# Reading a Helical Face: Nanobody Substitutions Against a RelE/ParE-Family Toxin

The nanobody in this post covers a mostly helical face of its target, a RelE/ParE-family toxin from Acidobacteriota. Oily and aromatic side chains make up much of that face, acidic ones are scattered among them, and a short stretch of strand lies to one side. Proteins of this family are the toxin halves of bacterial toxin-antitoxin pairs. Every structure and every binding outcome below was computed, not measured in a laboratory.

Target sequence: MRDHRVEPTDKALVDAGEAYFWINEQSEGIALRWYEGLLKAFRSLEKNPLRCPLAPESAFFEEEIRQLIYGKYRILFTVEGETVFVLRVRHGAQDYLKLEENDTTEE

Starting nanobody sequence: QVQLAESGGGLVQPGGSLRLSCSASGGTSRILFMGWYRQAPGKQRELVASIIGYRGTFTNYADSVKGRFTISRDNVEKRVYLEMNNLKPEDTAVYYCNAFDLDGEYWGQGTQVTVSS

Predicted complex (target, then binder):
């Protein structure tokens, strides 16, 4: 079997929890289903993670950072050997803001 | 592979307190979600409380139990507790432990909580 091991980083898990919290303020049922689906999306990277295209961040960080779209969110990850490291979970509307985050966190 | 075992249910009077415990065994993956559901006779199973995130930082509660119930997990993150205070007859139900990791979703066998005079 040519599976990869999927390893969420602590930052990715914090991102996921913060997103869960925000969604949950609107509906508890929606947040739970969203979170369960997110974890299933992480698990899907066990197989053929290179099917996912490079994220725009790849050019910025000079790394092969890939993204998997999950609803309105982007799961950012890298593949190193037989391990997929899930790096971040970002809302799609934040793609541009992430590239400018060093300017916006002090507003 | 992960097996969940609940304990701590029982019969209490209205206004009383109980502490439910759920332990996880087996499995090697980090457990990323733990929660408590309950099901009263003739009703659908409902989420009561959940805990997720790094070191169990994010908790959530059903509106009906906010301020009365507290979910927590121990330092090794393989055990979760539900502290139930100021119990009411409407809290009577079978309480189920639920956990989810990257490999799957797991359920305990349930523990009965009965609130009656």
């Amino acid at each position: 079997m040519r599976d990869h091991r999927v390893e969420p980083t602590d930052k990715a898990l914090v991102d996921a929890g913060e997103a869960y919290f925000w969604i949950n303020e609107q509906s508890e049922g929606i947040a739970l289903r969203w979170y369960e689906g997110l974890l299933k999306a992480f698990r899907s990277l066990e197989k053929n993670p290179l099917r996912c295209p490079l994220a725009p961040e790849s050019a910025f960080f000079e790394e092969e950072i890939r993204q998997l779209i999950y609803g309105k969110y982007r799961i950012l990850f890298t593949v190193e050997g037989e391990t997929v490291f899930v790096l971040r979970v970002r809302h799609g509307a934040q793609d541009y803001l992430k590239l400018e985050e060093n300017d916006t966190t002090e507003e | 592979q992960v097996q969940l075992a609940e304990s701590g249910g029982g019969l209490v009077q209205p206004g009383g307190s109980l502490r439910l415990s759920c332990s996880a065994s087996g499995g090697t993956s980090r457990i990323l979600f733990m929660g408590w559901y309950r099901q009263a006779p003739g009703k659908q199973r409902e989420l009561v409380a959940s805990i997720i995130g790094y070191r169990g930082t994010f908790t959530n509660y059903a509106d009906s139990v906010k301020g009365r119930f507290t979910i927590s997990r121990d330092n090794v993150e393989k055990r979760v507790y539900l502290e139930m205070n100021n119990l009411k007859p409407e809290d009577t139900a079978v309480y189920y432990c639920n956990a989810f990791d990257l490999d799957g979703e797991y359920w305990g066998q349930g523990t009965q909580v009965t609130v009656s005079s």

Residues are numbered sequentially along each chain, not by an antibody scheme. In the starting model, the first binding loop (CDR1) placed Arg30 in a salt bridge with target Asp10 and Leu32 against target Leu13 and Leu39. In CDR2, Ile52 met target Tyr20 and Tyr35, Tyr54 lay on target Asp10, and Phe58 covered target Gly17 and Glu18. In CDR3, Phe100 packed against target Glu36 and Leu39, while Leu102 sat among target Val6, Pro8, Leu39 and Phe42. Binder Glu105 lay near target Glu36, two like charges side by side. Binder Asn60, in the framework, hydrogen-bonded to target Asn24.

Each variant below was built on the running best at that point and compared with it.

## 1. Lysine in place of Tyr54

This CDR2 substitution ranked lower than the starting design, which remained the running best. Tyr54 had rested on target Asp10. The modelling could not settle Lys54 into a dependable position, so no replacement contact can be claimed. On charge alone, lysine might have been expected to suit an aspartate. A plausible reason for the loss is that a flexible, charged chain gave up the broad aromatic surface of tyrosine without securing a partner in return.

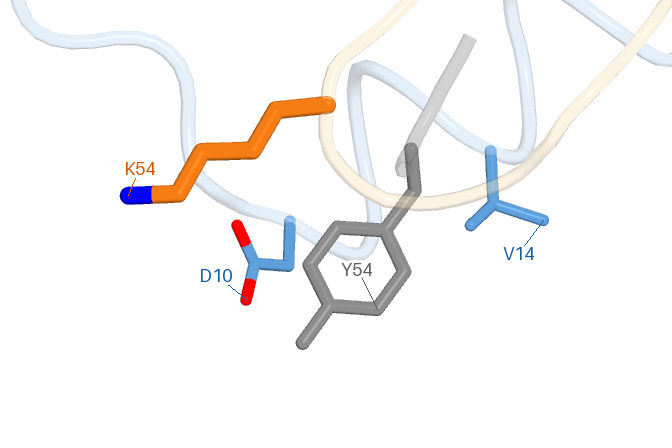
Lysine in place of binder Tyr54, laid onto the earlier design's pose, near target Asp10 and Val14; the old side chain is gray, the new one orange and the target's residues blue. Here and below, any dashes link polar atoms that lie close in one sampled model; the text follows the consensus of the predictions, so the two can differ.

## 2. Tyrosine in place of Phe58

With tyrosine at this CDR2 position, the variant ranked about level with the starting design and was not carried forward. Phe58 had covered target Gly17 and Glu18. Tyr58 kept the glycine contact, left Glu18, and reached target Tyr20 and Phe21 instead, while binder Tyr54 also came up against target Leu13. The two side chains differ by a single hydroxyl group and are both large and aromatic, which probably explains why the exchange of neighbors made so little predicted difference.

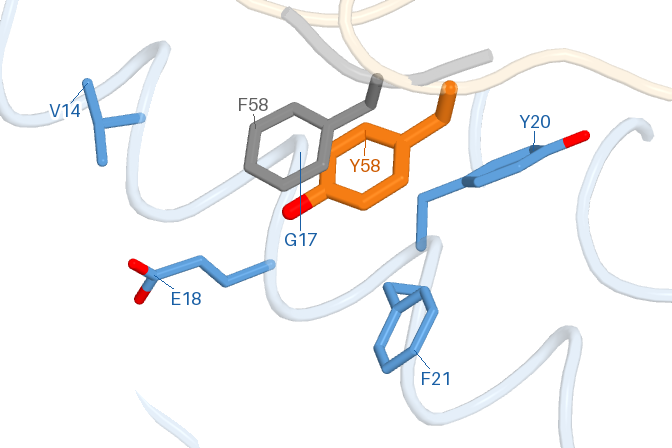
Tyrosine in place of binder Phe58, with target Val14, Gly17, Glu18, Tyr20 and Phe21.

## 3. Arginine in place of Glu105

Near the end of CDR3, arginine replaced an acidic residue, and the predicted ranking hardly moved; the starting design stayed in place. The contact itself changed character. Glu105 had sat close to target Glu36, negative beside negative, whereas Arg105 formed a salt bridge with it. The new pairing makes chemical sense, yet it brought no clear gain. The contacts don't show what offset it.

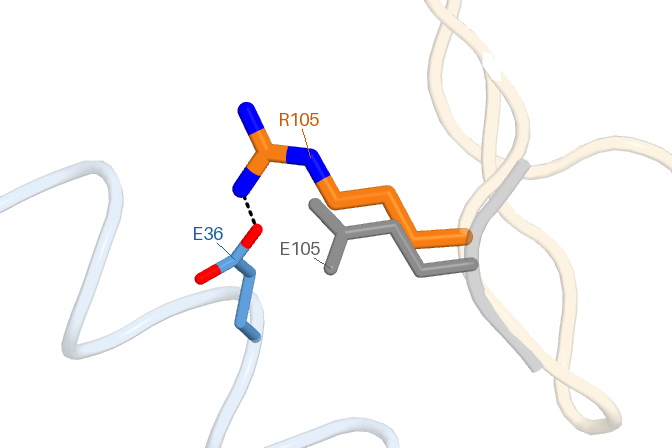
Arginine in place of binder Glu105, beside target Glu36.

## 4. Phenylalanine in place of Tyr54, histidine in place of Glu105

This pair of substitutions ranked higher than the starting design and became the running best. In CDR2, Phe54 kept the old contact with target Asp10 and added one with target Leu13. In CDR3, His105 hydrogen-bonded to target Glu36 and packed against it, where Glu105 had offered only a like charge. Both changes look sensible: an oily ring met an oily neighbor, and an acidic side chain no longer faced another. Because they arrived together, the predicted gain can't be assigned to either one.

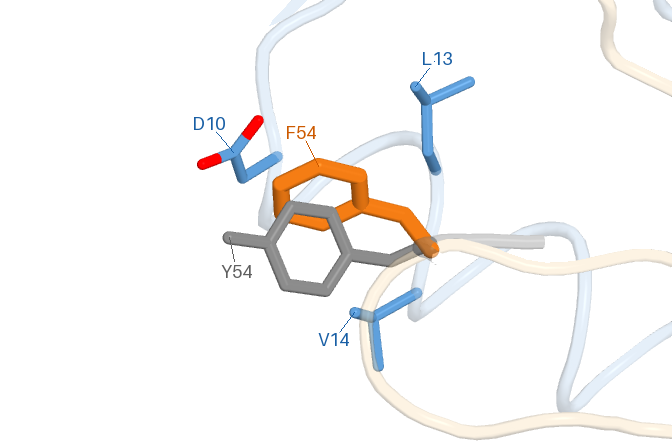
Phenylalanine in place of binder Tyr54, with target Asp10, Leu13 and Val14.

## 5. Lysine in place of Leu102, glutamate in place of Asp103

Modelled binding became much weaker with these two neighboring CDR3 substitutions, and the Phe54/His105 design remained the running best. Leu102 had packed against target Pro8, Leu39 and Phe42. The backbones of Leu102 and Asp103 had both hydrogen-bonded to target Arg43, with Asp103 also lying near the like charge of target Glu46. Neither new side chain settled into a reliable position. Lysine's charge is a poor match for the oily surroundings that leucine had occupied, which may have contributed, but the variant doesn't separate its effect from that of the longer acid next door.

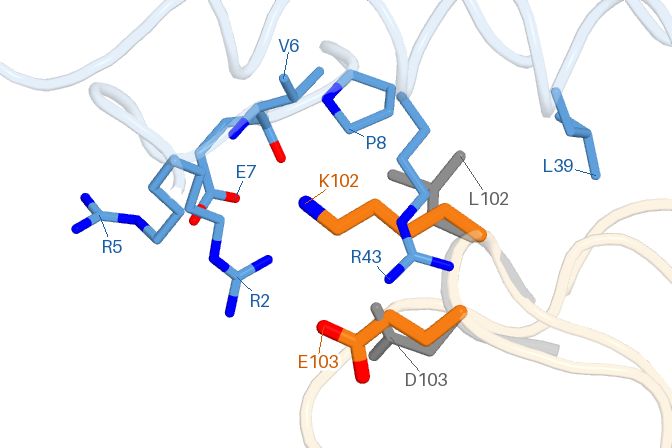
Lysine in place of binder Leu102 and glutamate in place of binder Asp103, laid onto the earlier design's pose, with target Arg2, Arg5, Val6, Glu7, Pro8, Leu39 and Arg43.

## 6. Isoleucine in place of Phe100

Isoleucine at this CDR3 position ranked lower, so phenylalanine stayed. In the running best, Phe100 lay against target Leu32, Tyr35 and Leu39, an oily and aromatic patch. Ile100 is oily too, but it is smaller and has no ring, and the model gave it no settled placement. The likeliest reading is that, in this version of the binder, isoleucine did not replace the surface that the ring had covered.

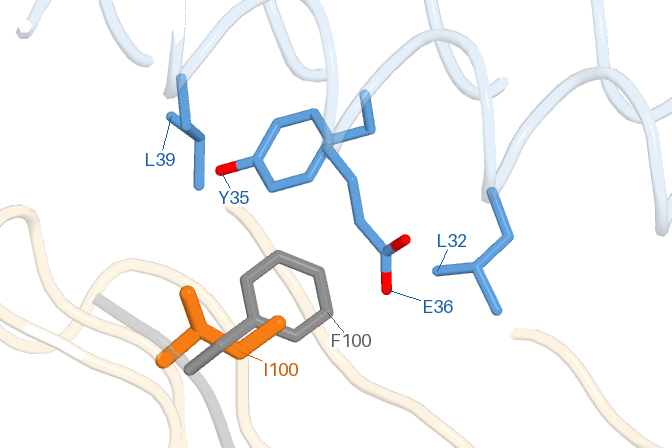
Isoleucine in place of binder Phe100, with target Leu32, Tyr35, Glu36 and Leu39.

## 7. Aspartate in place of Gly56

Here the modelled interaction got stronger, and the variant became the running best, now carrying Phe54, Asp56 and His105. Gly56, in CDR2, had made no steady contact with the target. Asp56 lay against target Val14, and binder Phe58 reached the same valine. In exchange, the backbone hydrogen bond from binder Leu102 to target Arg43 disappeared. An acid beside a valine is not an obvious match, so the contacts alone don't account for the improvement.

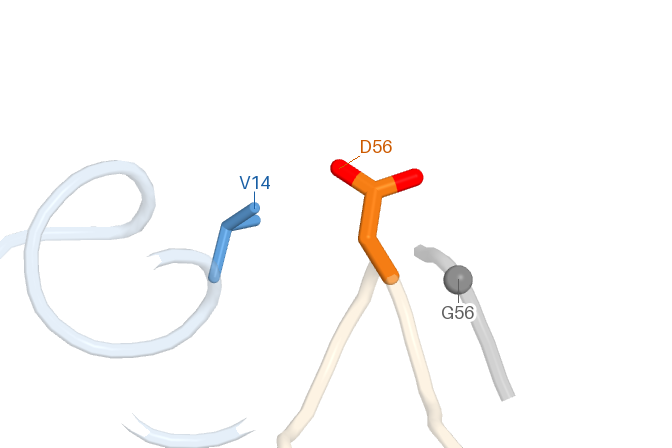
Aspartate in place of binder Gly56, beside target Val14.

## 8. Asparagine in place of Leu32

This single CDR1 substitution ranked far lower, and leucine was kept. Leu32 had packed between target Leu13 and Leu39 while its backbone hydrogen-bonded to target Tyr35. Asn32 still touched Leu13 and packed against Tyr35, but the contact with Leu39 and the backbone hydrogen bond were gone. Asparagine is about the size of leucine yet polar, so the probable cost was placing a polar group where the target offers oily side chains.

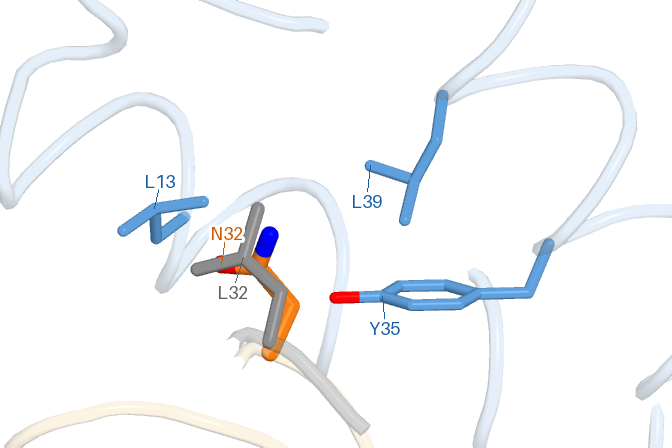
Asparagine in place of binder Leu32, with target Leu13, Tyr35 and Leu39.

## 9. Leucine in place of Ile52, threonine in place of Phe58

Together, these CDR2 substitutions made the predicted interaction much weaker, and the running best was unchanged. Ile52 had touched target Gly17, Tyr20 and Tyr35; Leu52 kept only the glycine. Phe58 had covered target Val14, Gly17 and Glu18, while the much smaller Thr58 made only faint contact with Val14 and Glu18. The whole binder also shifted on the target: binder Phe33 moved from target Leu32 to Tyr20, and binder Asp56 left Val14. Lost bulk at position 58 may have played a part, but the pair can't be untangled.

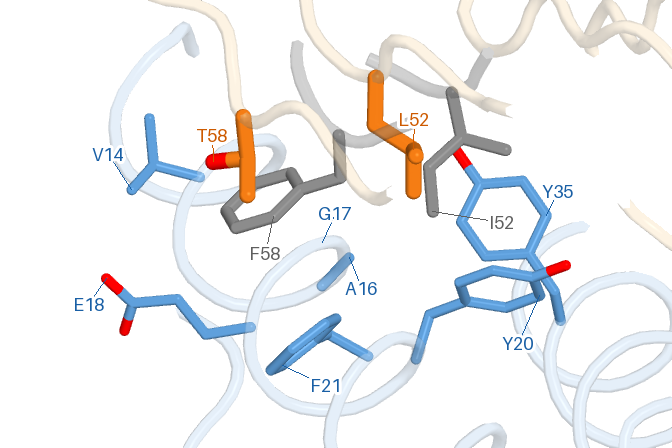
Leucine in place of binder Ile52 and threonine in place of binder Phe58, with target Val14, Ala16, Gly17, Glu18, Tyr20, Phe21 and Tyr35.

## 10. Tryptophan in place of Asp56

Tryptophan ranked below aspartate at this CDR2 position, so Asp56 was retained. The new side chain actually touched more of the target, keeping Val14 and adding Gly17. Meanwhile, binder Phe58 traded its contact with Val14 for one with target Phe21. A large oily ring beside a valine would seem a natural fit, and the listed contacts don't explain why it fared worse. The variant is a useful reminder that more contact need not mean stronger predicted binding.

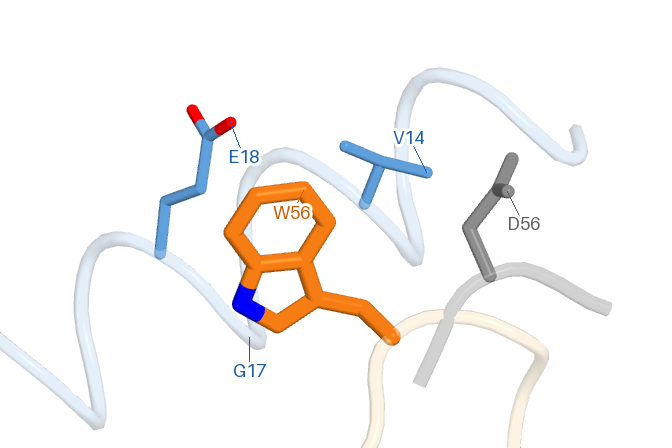
Tryptophan in place of binder Asp56, with target Val14, Gly17 and Glu18.

## 11. Tyrosine in place of Arg30

Replacing this CDR1 arginine sent the design far down the ranking, and the running best held. The side chain of Arg30 had done two jobs, forming a salt bridge with target Asp10 and a hydrogen bond to the backbone of target Pro8. Tyr30 packed against target Leu13 instead. In CDR2, Asp56 and Phe58 both lost their contacts with target Val14, though Phe58 gained Phe21. Tyrosine is neutral and can't answer an aspartate's charge, which is the most likely source of the loss.

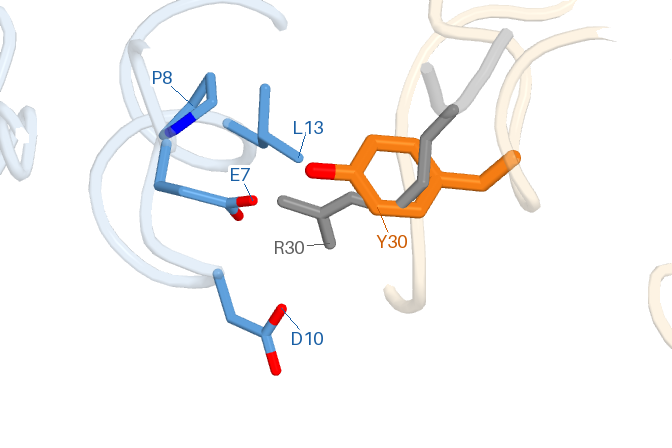
Tyrosine in place of binder Arg30, with target Glu7, Pro8, Asp10 and Leu13.

## 12. Serine in place of Leu32, tryptophan in place of Arg55

This combination of a CDR1 and a CDR2 substitution ranked lower, leaving the running best as it was. Ser32 formed a hydrogen bond with target Tyr35 but gave up the packing of Leu32 on target Leu13 and Leu39, along with its backbone hydrogen bond to Tyr35. Arg55 had made a salt bridge with target Asp10; Trp55 merely lay against that residue. A small polar side chain among leucines and a lost charge pair are both credible costs, and the variant can't say how they divided.

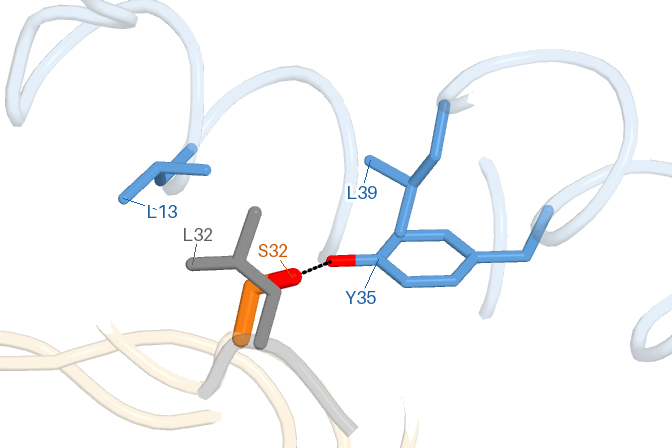
Serine in place of binder Leu32, with target Leu13, Tyr35 and Leu39.

## 13. Lysine in place of Phe100

The variant with lysine at this CDR3 position was predicted to bind less well than the running best, which kept its phenylalanine. Phe100 had spread over target Leu32, Tyr35, Glu36 and Leu39. Lys100 formed a salt bridge with Glu36 but no longer packed against the other three. Elsewhere, binder Arg30 lost its hydrogen bond to the backbone of target Pro8 and gained packing on Leu13. The new charge pair apparently did not repay the oily contact given up.

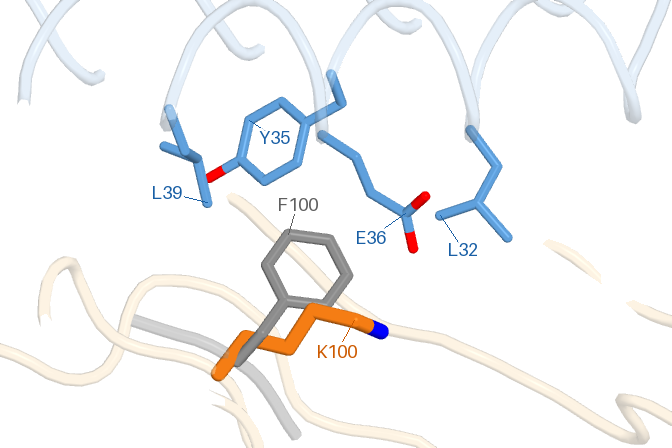
Lysine in place of binder Phe100, with target Leu32, Tyr35, Glu36 and Leu39.

## 14. Valine in place of Phe33, histidine in place of Phe58

Ranking fell a long way with this pair, one substitution in CDR1 and one in CDR2, and neither was carried forward. Val33 touched target Tyr35, whereas Phe33 had packed against target Leu32. His58 kept target Gly17 and gained Phe21, but left Val14 and Glu18. Contacts elsewhere suffered as well: binder Leu32 lost its backbone hydrogen bond to Tyr35, and binder His105 lost its hydrogen bond to target Glu36. Both new side chains are smaller than phenylalanine, which may have loosened the fit, though their separate effects are unknown.

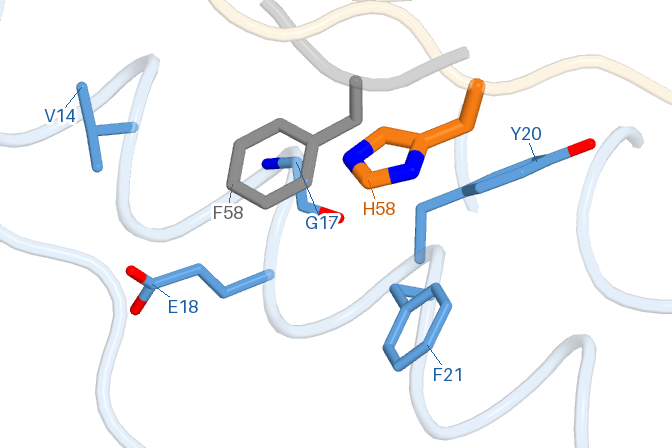
Histidine in place of binder Phe58, with target Val14, Gly17, Glu18, Tyr20 and Phe21.

## 15. Valine in place of Leu32, arginine in place of Leu102

With these substitutions in CDR1 and CDR3, the modelled interaction became far weaker, and the running best stood. Leu32 had bridged target Leu13 and Leu39, and Leu102 had sat among target Val6, Pro8, Leu39 and Phe42. Neither Val32 nor Arg102 found a dependable position. Arginine would bring bulk and charge into an oily setting, a likely problem, while valine is merely a shorter oily side chain. Even so, the result belongs to the pair.

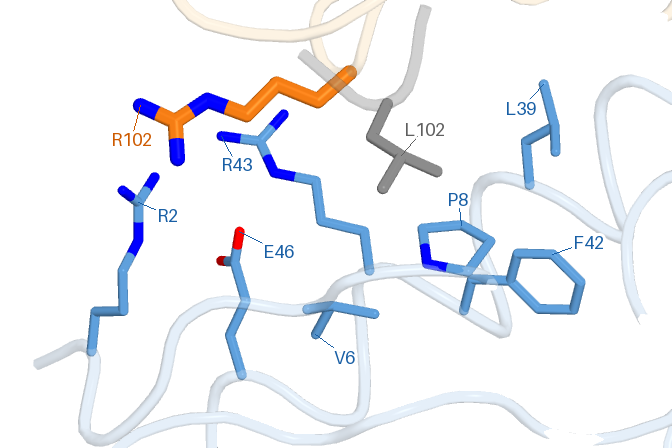
Arginine in place of binder Leu102, laid onto the earlier design's pose, with target Arg2, Val6, Pro8, Leu39, Phe42, Arg43 and Glu46.

## 16. Aspartate in place of Phe58, lysine in place of His105

This pair ranked higher and became the running best, which now carried Phe54, Asp56, Asp58 and Lys105. In CDR2, Asp58 gave up Phe58's contacts with target Val14, Gly17 and Glu18 and lay against target Phe21. In CDR3, Lys105 replaced a hydrogen bond to target Glu36 with a salt bridge. Binder Ile52 also gained Phe21, and binder Phe54 touched target Asp10. The opposite charges at position 105 are easy to rationalize; the benefit of an acid at 58, if there was one, is not. The two effects were never separated.

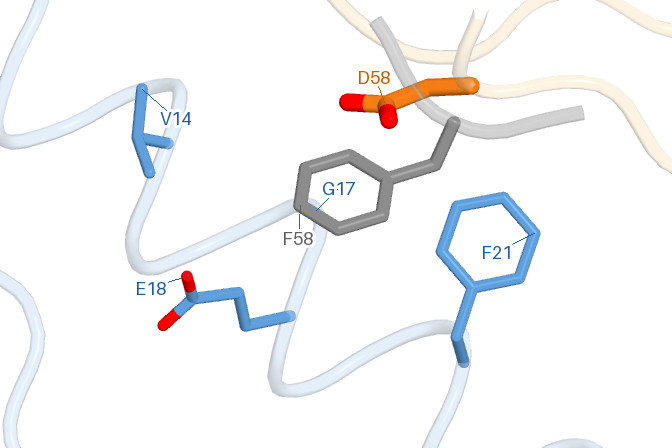
Aspartate in place of binder Phe58, with target Val14, Gly17, Glu18 and Phe21.

## 17. Isoleucine in place of Phe100

Placed in the new running best, isoleucine ranked higher and was carried forward, although the same substitution had ranked lower in an earlier background. Phe100 had touched target Leu32, Tyr35, Glu36 and Leu39; Ile100 packed only on Glu36, while binder Phe33 gained target Tyr35. The surrounding binder had changed at positions 56, 58 and 105 since the earlier attempt, so context evidently mattered. Which of those changes made the difference can't be read from the contacts.

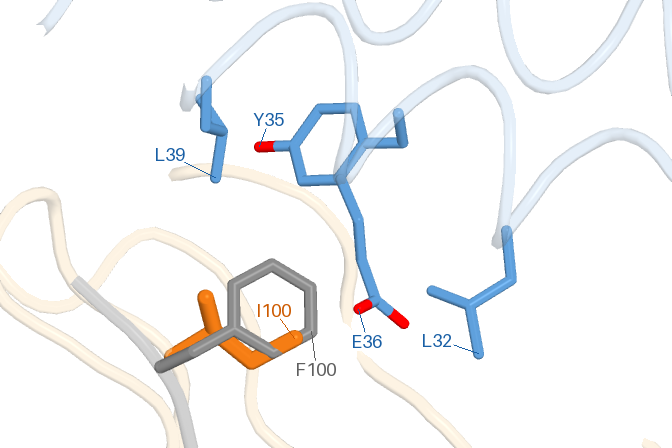
Isoleucine in place of binder Phe100, with target Leu32, Tyr35, Glu36 and Leu39.

## The overall best design

The variant with Ile100 was the overall best, ranking far above the starting design in the predictions. It carried Phe54, Asp56, Asp58, Ile100 and Lys105.

Best design sequence: QVQLAESGGGLVQPGGSLRLSCSASGGTSRILFMGWYRQAPGKQRELVASIIGFRDTDTNYADSVKGRFTISRDNVEKRVYLEMNNLKPEDTAVYYCNAIDLDGKYWGQGTQVTVSS

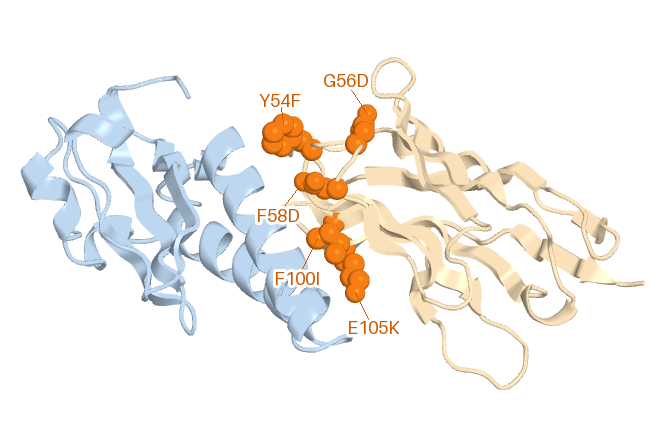
The whole final complex, with the target in pale blue, the binder in pale orange and the side chains that differ from the start as orange spheres.

## What this target wants from a binder

The predictions favor an oily anchor at binder position 32, facing target Leu13 and Leu39. Asparagine alone was costly there, and serine and valine appeared only in losing pairs. Leucine at 102, among target Val6, Pro8, Leu39 and Phe42, looks similarly valuable, though lysine and arginine were each tested there alongside another substitution. Position 30 favors a positive charge facing target Asp10, since neutral tyrosine did badly.

At 54, an aromatic side chain is the safer choice: lysine ranked lower, and phenylalanine belonged to a successful pair. At 105, the predictions lean away from a negative charge near target Glu36. Histidine and lysine both appeared in improved pairs, but arginine alone changed little, so a salt bridge by itself promises nothing.

Other positions call for caution. Aspartate at 56 outranked both glycine and tryptophan without an obvious reason. At 58, tyrosine matched phenylalanine, threonine and histidine belonged to losing pairs, and aspartate to a winning one, so no simple rule fits. At 100, lysine ranked lower, while isoleucine's value depended on the rest of the binder. The predictions therefore favor protecting the oily anchors and the charge facing Asp10, avoiding polar or charged replacements among the leucines, and retesting context-dependent positions whenever their surroundings change.